The difficulty at this site is mostly one of grease. The target offers a long face built from its own helices, lined with leucine, isoleucine, valine and methionine and broken up by a few aromatic rings. Acidic side chains sit at intervals among them. A binder has to cover the nonpolar surface without leaving its own polar groups stranded, and must decide where a positive charge is worth placing. The starting minibinder met this face with two helices, the second of them rich in lysine.

The target is a WXG100-family protein from Pseudobutyrivibrio, possibly one domain of a longer chain. Structures and binding outcomes alike were computed here; nothing was measured at the bench.

Target sequence: MGAIKGTVADIARSGQQLVTFSEDLSAELASIKSTVDEIGEMTFGSASDKLLDVYYSLNEDLQKYVVELNTLGTNVQTSASNLETIDSEASANLSYEG

Starting minibinder: MSPLELAKQQEKLIKIAIELAADDGGPAGKFKKAKLKTFLKGWKKVIKKIKKADKIIKKLKKADDDDEEEEEEEEEEEEEEEEE

Here is the predicted structure of the unmutated complex.
Amino acid sequence: MGAIKGTVADIARSGQQLVTFSEDLSAELASIKSTVDEIGEMTFGSASDKLLDVYYSLNEDLQKYVVELNTLGTNVQTSASNLETIDSEASANLSYEG
Amino acid sequence: MSPLELAKQQEKLIKIAIELAADDGGPAGKFKKAKLKTFLKGWKKVIKKIKKADKIIKKLKKADDDDEEEEEEEEEEEEEEEEE
Repeated sequence: MGAIKGTVADIARSGQQLVTFSEDLSAELASIKSTVDEIGEMTFGSASDKLLDVYYSLNEDLQKYVVELNTLGTNVQTSASNLETIDSEASANLSYEG
Repeated sequence: MSPLELAKQQEKLIKIAIELAADDGGPAGKFKKAKLKTFLKGWKKVIKKIKKADKIIKKLKKADDDDEEEEEEEEEEEEEEEEE
């Protein structure tokens, strides 16, 4: 109770937003990879080689970030559902006692 | 490094590559510049999504306490549309 300052609905919405962002990021990264692959087929400049090396390394890290974001969003949604259940059970108990 | 910091570094590399392609001239430089601009445009969208996700994560962590020492740069310019 004291560790949760927002409403359960706000927490659930935040979880859904994180899942949506993970899906959007995955789609954007796929589109960008297609463009970067085309750039890699062009044979000009050592600056292009550095750009591509950094991109492919970062893309690997971002794929992991996408998975982590999806997992976090899902876990937040589960936590919000559990809190709603606990709150309902507490209210029912207090009503019977009162 | 955070995914956001790494992504911003990549954005700078793309901008440098665009400038160098403009200096090349010729048909190959023109096509390379166009593809690099497409890359930059998509990459800016990636950065924007990471910023929004980081803001949401930070808000969830701040639900326990007020961390005023941290400043969410640019968050208010982009996040004010959330009405929160």

In the starting model, binder helix 1 lay over target residues Leu51, Val54, Tyr55, Leu58 and Tyr65. Binder helix 2 ran along the rest of the site, with Phe39 and Trp43 buried among target Ile32, Ile39, Tyr55 and Leu62. Binder Lys35 and Lys49 formed salt bridges with target Glu38 and Asp24. Each mutant below was built on the incumbent, meaning the best design up to that point.

## Mutant 1: Leu36Gln

The first substitution was in binder helix 2, where Leu36 packed against target Ile39. Leu36Gln likely makes the minibinder a much looser binder than the incumbent, by prediction, so the starting design stayed in place. The model gave no dependable placement for the complex, and new contacts could not be read. A plausible reason is that glutamine's polar amide is a poor replacement for a nonpolar side chain facing isoleucine.

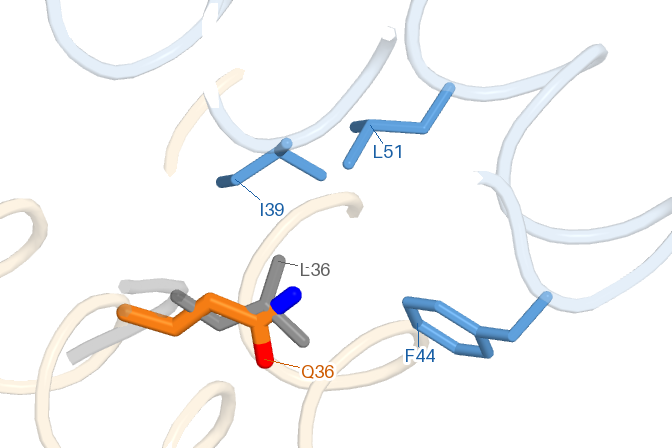
Close-up of Leu36Gln, with the old side chain in gray, the new one in orange and target residues Ile39, Phe44 and Leu51 in blue. Each close-up shows one of several predicted models, with close polar atoms joined by dashes; the text goes by what most predictions agree on, which may be fewer bonds.

## Mutant 2: Gln10Phe + Lys32Arg

This mutant changed both helices. Binder Gln10 hydrogen-bonded through its side chain to the backbone of target Leu51 and lay against Val54 and Tyr55. Binder Lys32 touched target Met42 and Phe44 and hydrogen-bonded to Ser48. Carrying Gln10Phe + Lys32Arg, the complex with the target was predicted to be less stable than the incumbent, which was kept.

Phe10 covered more nonpolar surface, reaching target Leu51, Val54, Tyr55 and Leu58, but it could not make the hydrogen bond. Arg32 kept only Phe44, and binder Ile50 lost Leu25. The lost polar contacts may have outweighed the added packing, though the pair does not show which substitution mattered more.

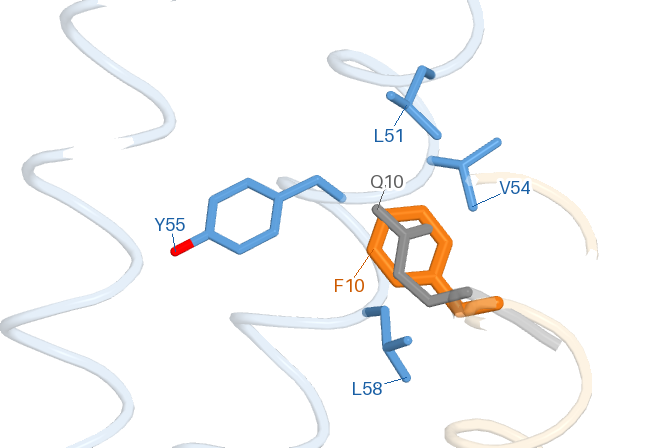
Close-up of Gln10Phe with target residues Leu51, Val54, Tyr55 and Leu58.

## Mutant 3: Val46Asn + Asp64Arg

Val46, in binder helix 2, packed against target Leu25. Asp64, further along the same helix, had no steady partner on the target. Relative to the incumbent, Val46Asn + Asp64Arg was predicted to make the interaction with the target much weaker, and the starting design remained the incumbent.

The modelled complex was too uncertain to assign contacts to either new residue. Asparagine is polar where valine had met a leucine, which may explain part of the loss, but Asp64Arg was never tested apart from it.

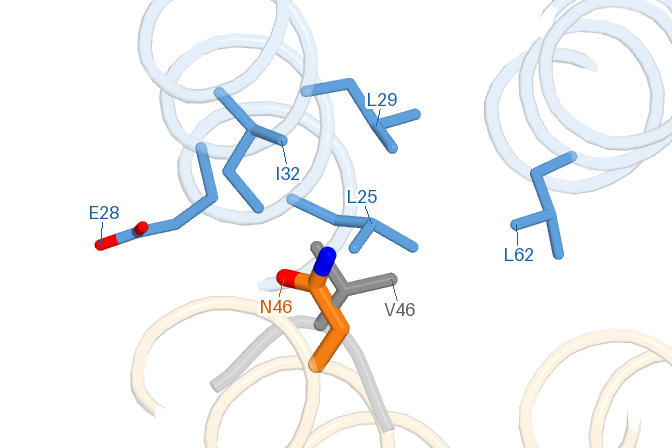
Close-up of Val46Asn with target residues Leu25, Glu28, Leu29, Ile32 and Leu62.

## Mutant 4: Gln10Glu + Leu13Val

Position 10 came up again, this time with its neighbor on helix 1. Binder Gln10 still held the backbone of target Leu51 and packed on Val54 and Tyr55, while binder Leu13 packed on Val54. The minibinder bearing Gln10Glu + Leu13Val was predicted to engage the target far less tightly than the incumbent does, and it was set aside.

Glu10 touched Val54, Tyr55 and Leu58 without the hydrogen bond to Leu51, and Val13 moved its contact from Val54 to Leu51. On helix 2, Lys35 lost Ile39, while Lys49 and Ile50 both lost Leu25. The added negative charge on a largely nonpolar patch is a likely contributor, but the smaller valine changed at the same time.

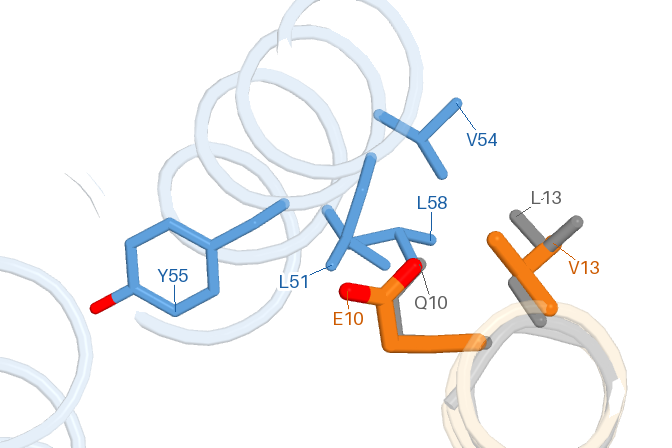
Close-up of Gln10Glu + Leu13Val with target residues Leu51, Val54, Tyr55 and Leu58.

## Mutant 5: Gln10Ala + Ile56Val

Here a substitution at position 10 was paired with one near the far end of helix 2. Gln10 made the contacts already described, and binder Ile56 sat among target Ser14, Gln17, Leu18 and Phe21. My guess, from the computed ranking, is that Gln10Ala + Ile56Val weakens binding greatly; the incumbent was unchanged.

No trustworthy arrangement emerged, so the new contacts are unknown. Alanine cannot form the side-chain hydrogen bond that glutamine made, which may have hurt, but the shorter valine could also have contributed.

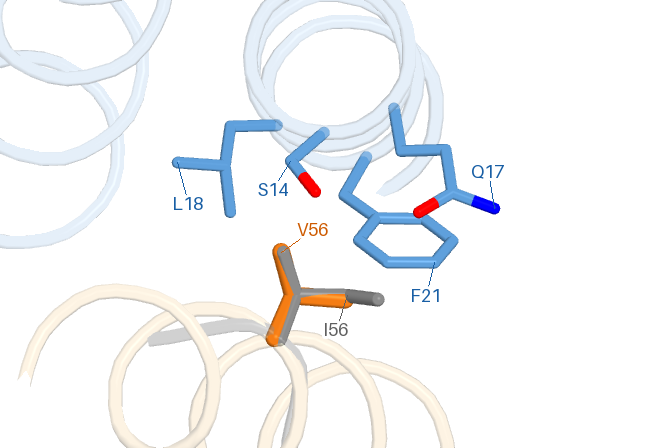
Close-up of Ile56Val with target residues Ser14, Gln17, Leu18 and Phe21.

## Mutant 6: Leu13Arg + Ala17Pro

Both substitutions fell on binder helix 1. Leu13 packed on target Val54, and Ala17 made only slight contact with Leu51. With Leu13Arg + Ala17Pro in place, the target was predicted to be engaged far worse than by the incumbent, which again stood.

Arg13 merely grazed Val54, while Pro17 packed on Leu51. Gln10 lost both its hydrogen bond to the Leu51 backbone and its contact with Tyr55, and Lys32 lost Met42; Ala53 picked up Phe21. Proline is a poor fit inside a helix and arginine puts charge beside a valine, so either could be to blame.

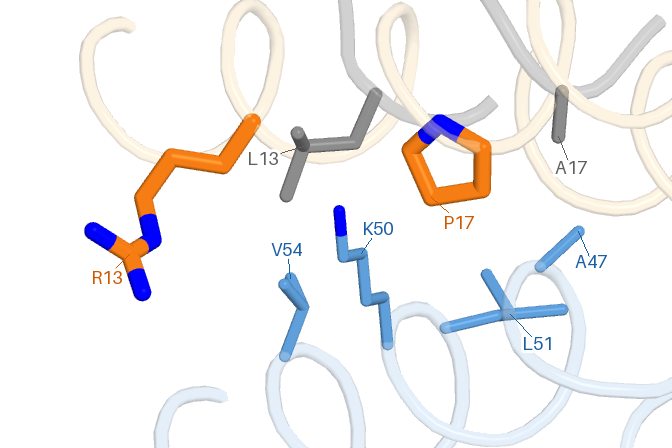
Close-up of Leu13Arg + Ala17Pro with target residues Ala47, Lys50, Leu51 and Val54.

## Mutant 7: Ile50Arg

This single substitution was in helix 2, where binder Ile50 packed on target Leu25 and Tyr65. Relative to the incumbent, Ile50Arg likely makes the minibinder a looser binder, according to the prediction, and it was not carried forward.

Arg50 did find an acidic partner, forming a salt bridge with target Asp61 while touching Leu62 and Tyr65. It gave up Leu25, and nearby Trp43 lost Ile32. The new ion pair apparently did not repay the cost of putting a charge where a nonpolar side chain had been.

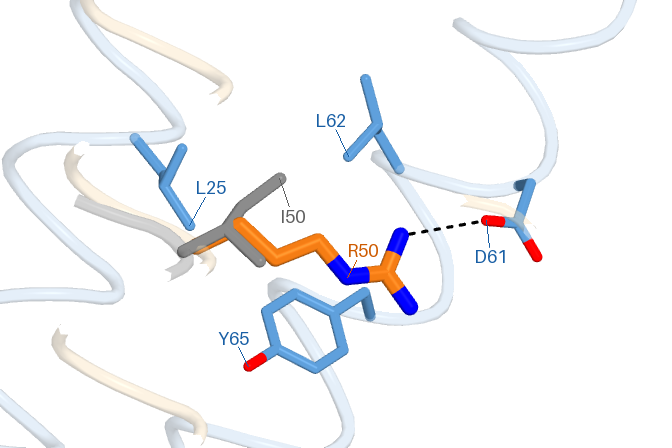
Close-up of Ile50Arg with target residues Leu25, Asp61, Leu62 and Tyr65.

## Mutant 8: Leu6Gln + Ala53Ser

One substitution was made on each helix. Binder Leu6 packed on target Leu58, and binder Ala53 packed on Leu69. Carrying Leu6Gln + Ala53Ser, the complex with the target was predicted to be more stable than the incumbent, and this mutant took its place.

Gln6 still lay on Leu58 and Ser53 on Leu69; the only recorded loss was Lys32's contact with Met42. The contacts therefore do not explain the gain, nor do they show which of the two substitutions supplied it.

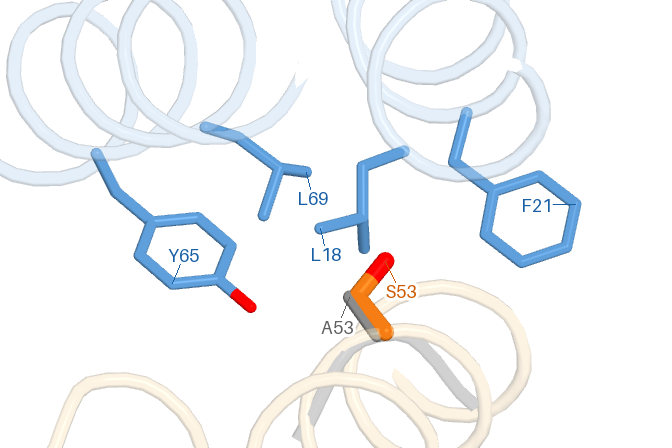
Close-up of Ala53Ser with target residues Leu18, Phe21, Tyr65 and Leu69.

## Mutant 9: Lys49Leu

Built on the new incumbent, this mutant altered binder Lys49 on helix 2. The lysine packed on target Phe21, Asp24 and Leu25 and held a salt bridge with Asp24. Relative to the incumbent, Lys49Leu was predicted to make the interaction with the target stronger, and it was carried forward.

Leu49 touched the same three residues but gave up the salt bridge. A nonpolar side chain probably suits the space between Phe21 and Leu25 well enough to make up for the lost charge pairing.

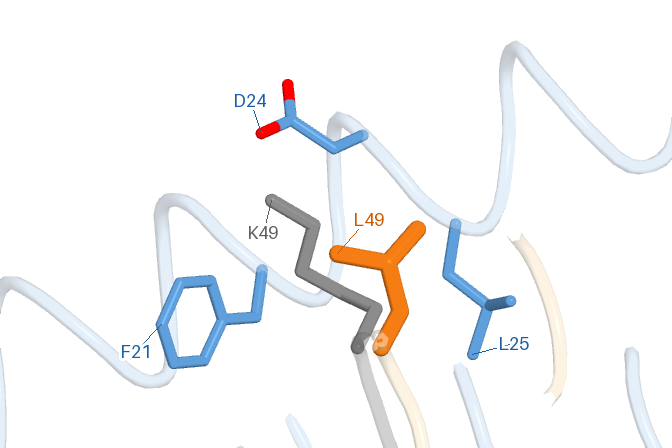
Close-up of Lys49Leu with target residues Phe21, Asp24 and Leu25.

## Mutant 10: Gln6Tyr

Attention returned to position 6, now a glutamine packed on target Leu58. The minibinder bearing Gln6Tyr was predicted to engage the target far less tightly than the incumbent does, so Gln6 was retained.

Tyr6 kept the contact with Leu58. Elsewhere, Gln10 lost its hydrogen bond to the Tyr55 backbone, Lys32 lost its bond to Ser48, and Lys35 lost Ile39. The larger aromatic side chain may have been too bulky here, disturbing neighbors rather than failing at its own contact.

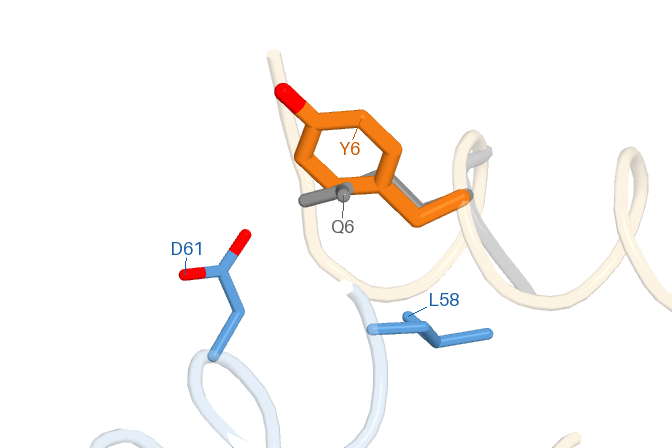
Close-up of Gln6Tyr with target residues Leu58 and Asp61.

## Mutant 11: Ala17Pro + Leu36Ser

Two positions seen before were combined. Binder Ala17 lightly touched target Leu51, and binder Leu36 packed on Ile39. My guess, again from computation, is that Ala17Pro + Leu36Ser weakens binding severely; the incumbent held.

Pro17 brushed Ala47 instead, and Ser36 had only a glancing contact with Ile39. Gln10 lost its hydrogen bonds to the backbones of Leu51 and Tyr55, and Phe39 lost Ile39. Serine's small, polar side chain probably covers Ile39 poorly, but the proline's share cannot be separated out.

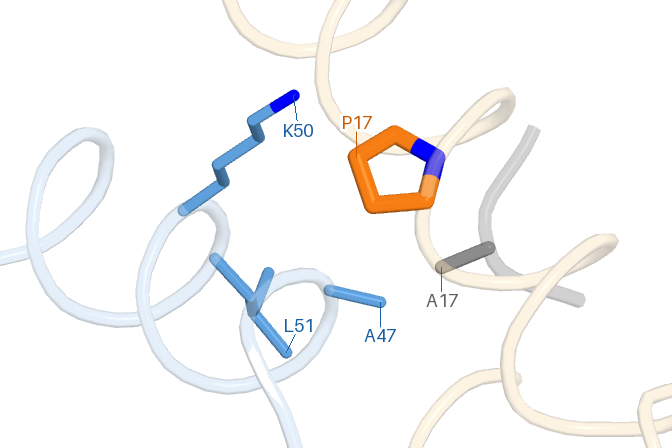
Close-up of Ala17Pro with target residues Ala47, Lys50 and Leu51.

## Mutant 12: Thr38Ile + Gly42Gln

Both substitutions were in helix 2. Binder Thr38 packed on target Thr35, and Gly42 made marginal contact with Glu28 and Ile32. With Thr38Ile + Gly42Gln in place, the target was predicted to be engaged about as well as by the incumbent, which was kept.

Ile38 hardly met Thr35, while Gln42 packed on Ile32 and hydrogen-bonded to Ser31 and Thr35. The new polar contacts may have offset the weaker one at position 38, leaving little net change.

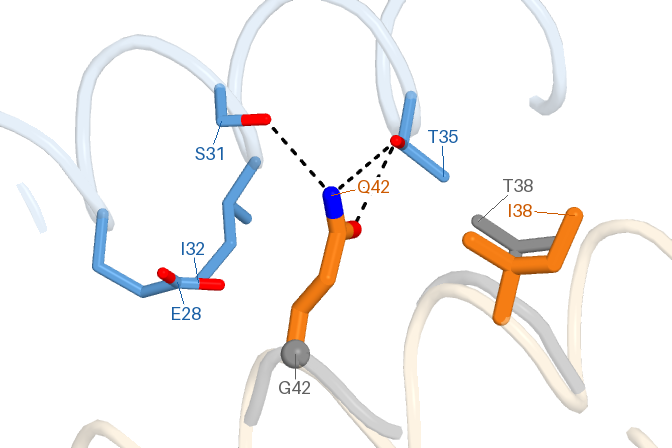
Close-up of Thr38Ile + Gly42Gln with target residues Glu28, Ser31, Ile32 and Thr35.

## Mutant 13: Pro3Ile + Lys32Tyr

This pair changed the start of helix 1 and the early part of helix 2. Binder Pro3 packed on target Tyr65; binder Lys32 packed on Met42 and Phe44 and hydrogen-bonded to Ser48. Pro3Ile + Lys32Tyr likely makes the minibinder a tighter binder than the incumbent, by prediction, and it became the new incumbent.

Ile3 reached Leu58, Asp61, Leu62 and Tyr65, and Ile50 gained Leu62. Tyr32 kept only Met42. The broader nonpolar contact from Ile3 is a reasonable explanation, although the two substitutions were not tested separately.

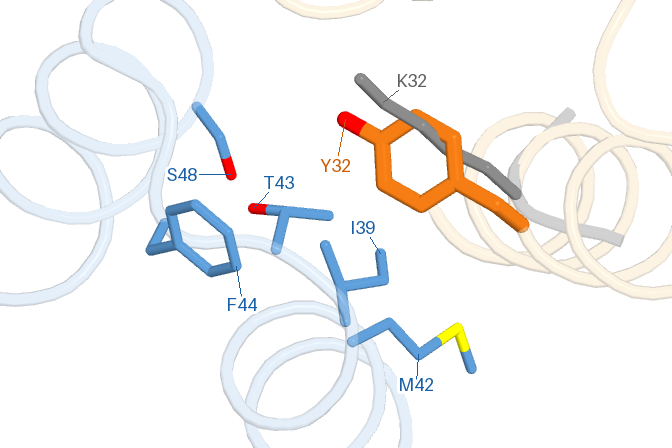
Close-up of Lys32Tyr with target residues Ile39, Met42, Thr43, Phe44 and Ser48.

## Mutant 14: Leu49Ile

The leucine introduced earlier at position 49 packed on target Phe21, Asp24 and Leu25. Carrying Leu49Ile, the complex with the target was predicted to be about as stable as the incumbent, and Leu49 stayed.

Ile49 met the same three residues, while Tyr32 exchanged Met42 for Ile39. Leucine and isoleucine are similar in size and equally nonpolar, which probably accounts for the near tie.

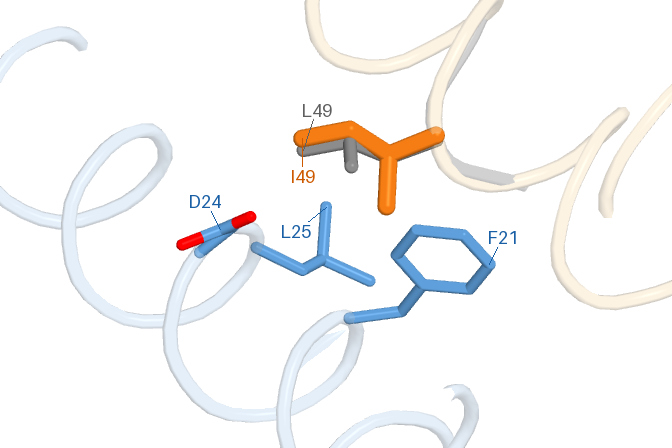
Close-up of Leu49Ile with target residues Phe21, Asp24 and Leu25.

## Mutant 15: Ala17His + Leu49Ile

The same substitution at position 49 was joined by one on helix 1, where binder Ala17 lightly touched target Leu51. Relative to the incumbent, Ala17His + Leu49Ile was predicted to make the interaction with the target neither appreciably stronger nor weaker. The incumbent did not change.

His17 packed more fully on Leu51, Ile49 repeated its earlier contacts, and Tyr32 gained Ile39. The extra contact at Leu51 seems to have been worth little in the prediction.

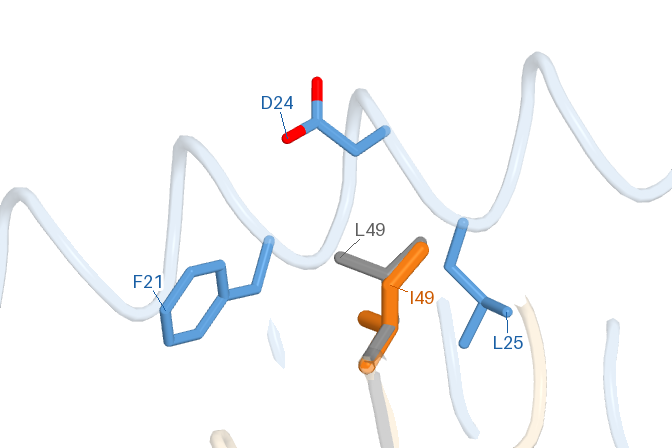
Close-up of Leu49Ile, from the mutant that also carried Ala17His, with target residues Phe21, Asp24 and Leu25.

## Mutant 16: Ile56Thr

The last substitution was near the end of helix 2, where binder Ile56 now packed on target Ser14 and Leu18. The minibinder bearing Ile56Thr was predicted to engage the target about as tightly as the incumbent does, and it was not adopted.

Thr56 kept both contacts and added a hydrogen bond to Gln17. That polar contact may have balanced the loss of nonpolar surface.

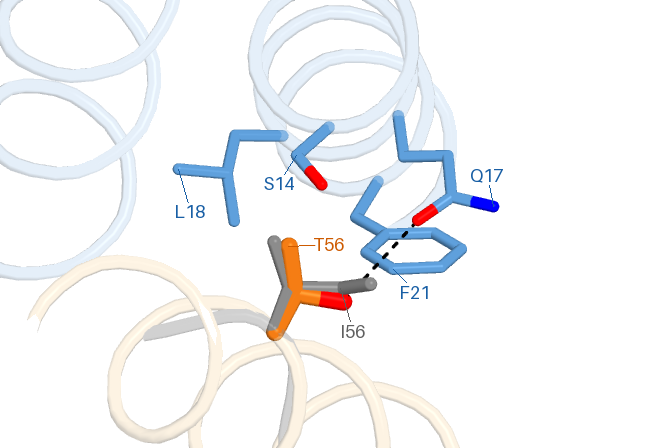
Close-up of Ile56Thr with target residues Ser14, Gln17, Leu18 and Phe21.

## The design that emerged

The best design was therefore mutant 13. It carried Pro3Ile, Leu6Gln, Lys32Tyr, Lys49Leu and Ala53Ser, and was predicted to bind far better than the starting minibinder.

Final minibinder: MSILEQAKQQEKLIKIAIELAADDGGPAGKFYKAKLKTFLKGWKKVIKLIKKSDKIIKKLKKADDDDEEEEEEEEEEEEEEEEE

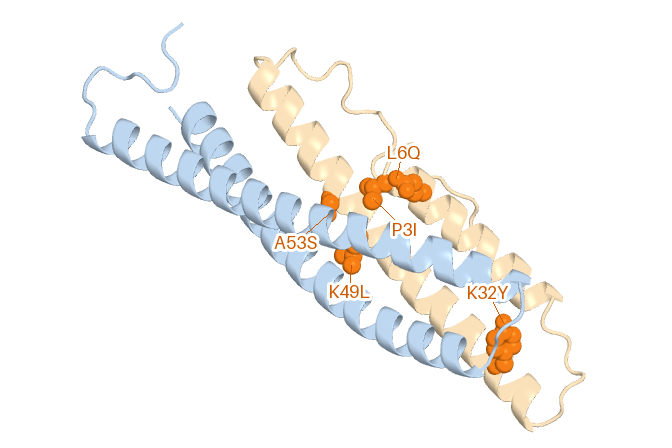
The whole final complex, target in pale blue and binder in pale orange, with the side chains that differ from the start shown as orange spheres.

## What this target wants from a binder

The predictions favor a binder whose second helix presents a nonpolar stripe. Phe39 and Trp43 form its center, against target Ile32, Tyr55, Leu58 and Leu62; neither was varied, so their importance is inferred from contacts alone. Leu36 should stay nonpolar against Ile39: glutamine alone was costly, and serine fared badly alongside a proline. Val46 probably belongs to the same class, though its asparagine test was paired with another substitution. Position 50 favors isoleucine over arginine, even with Asp61 available for a salt bridge. Position 49 favors leucine or isoleucine over lysine, despite the proximity of Asp24. Position 56 is more forgiving, since threonine matched isoleucine.

On the first helix, Gln10 looks worth keeping for its side-chain hydrogen bonds to the target backbone. Phenylalanine, glutamate and alanine all accompanied losses there, but always with a second substitution. Position 6 accepts glutamine and disfavors tyrosine. Isoleucine at position 3 is promising for its reach across Leu58, Asp61, Leu62 and Tyr65, with its credit shared with Tyr32. Proline at position 17 is best avoided, as both mutants carrying it fell far behind, though neither tested it alone.

Charge is best spent sparingly. Lys35 remains paired with target Glu38 in the final model, but the tests at positions 49 and 50 suggest that a nearby acid is not sufficient reason to place a positive charge on this largely nonpolar face.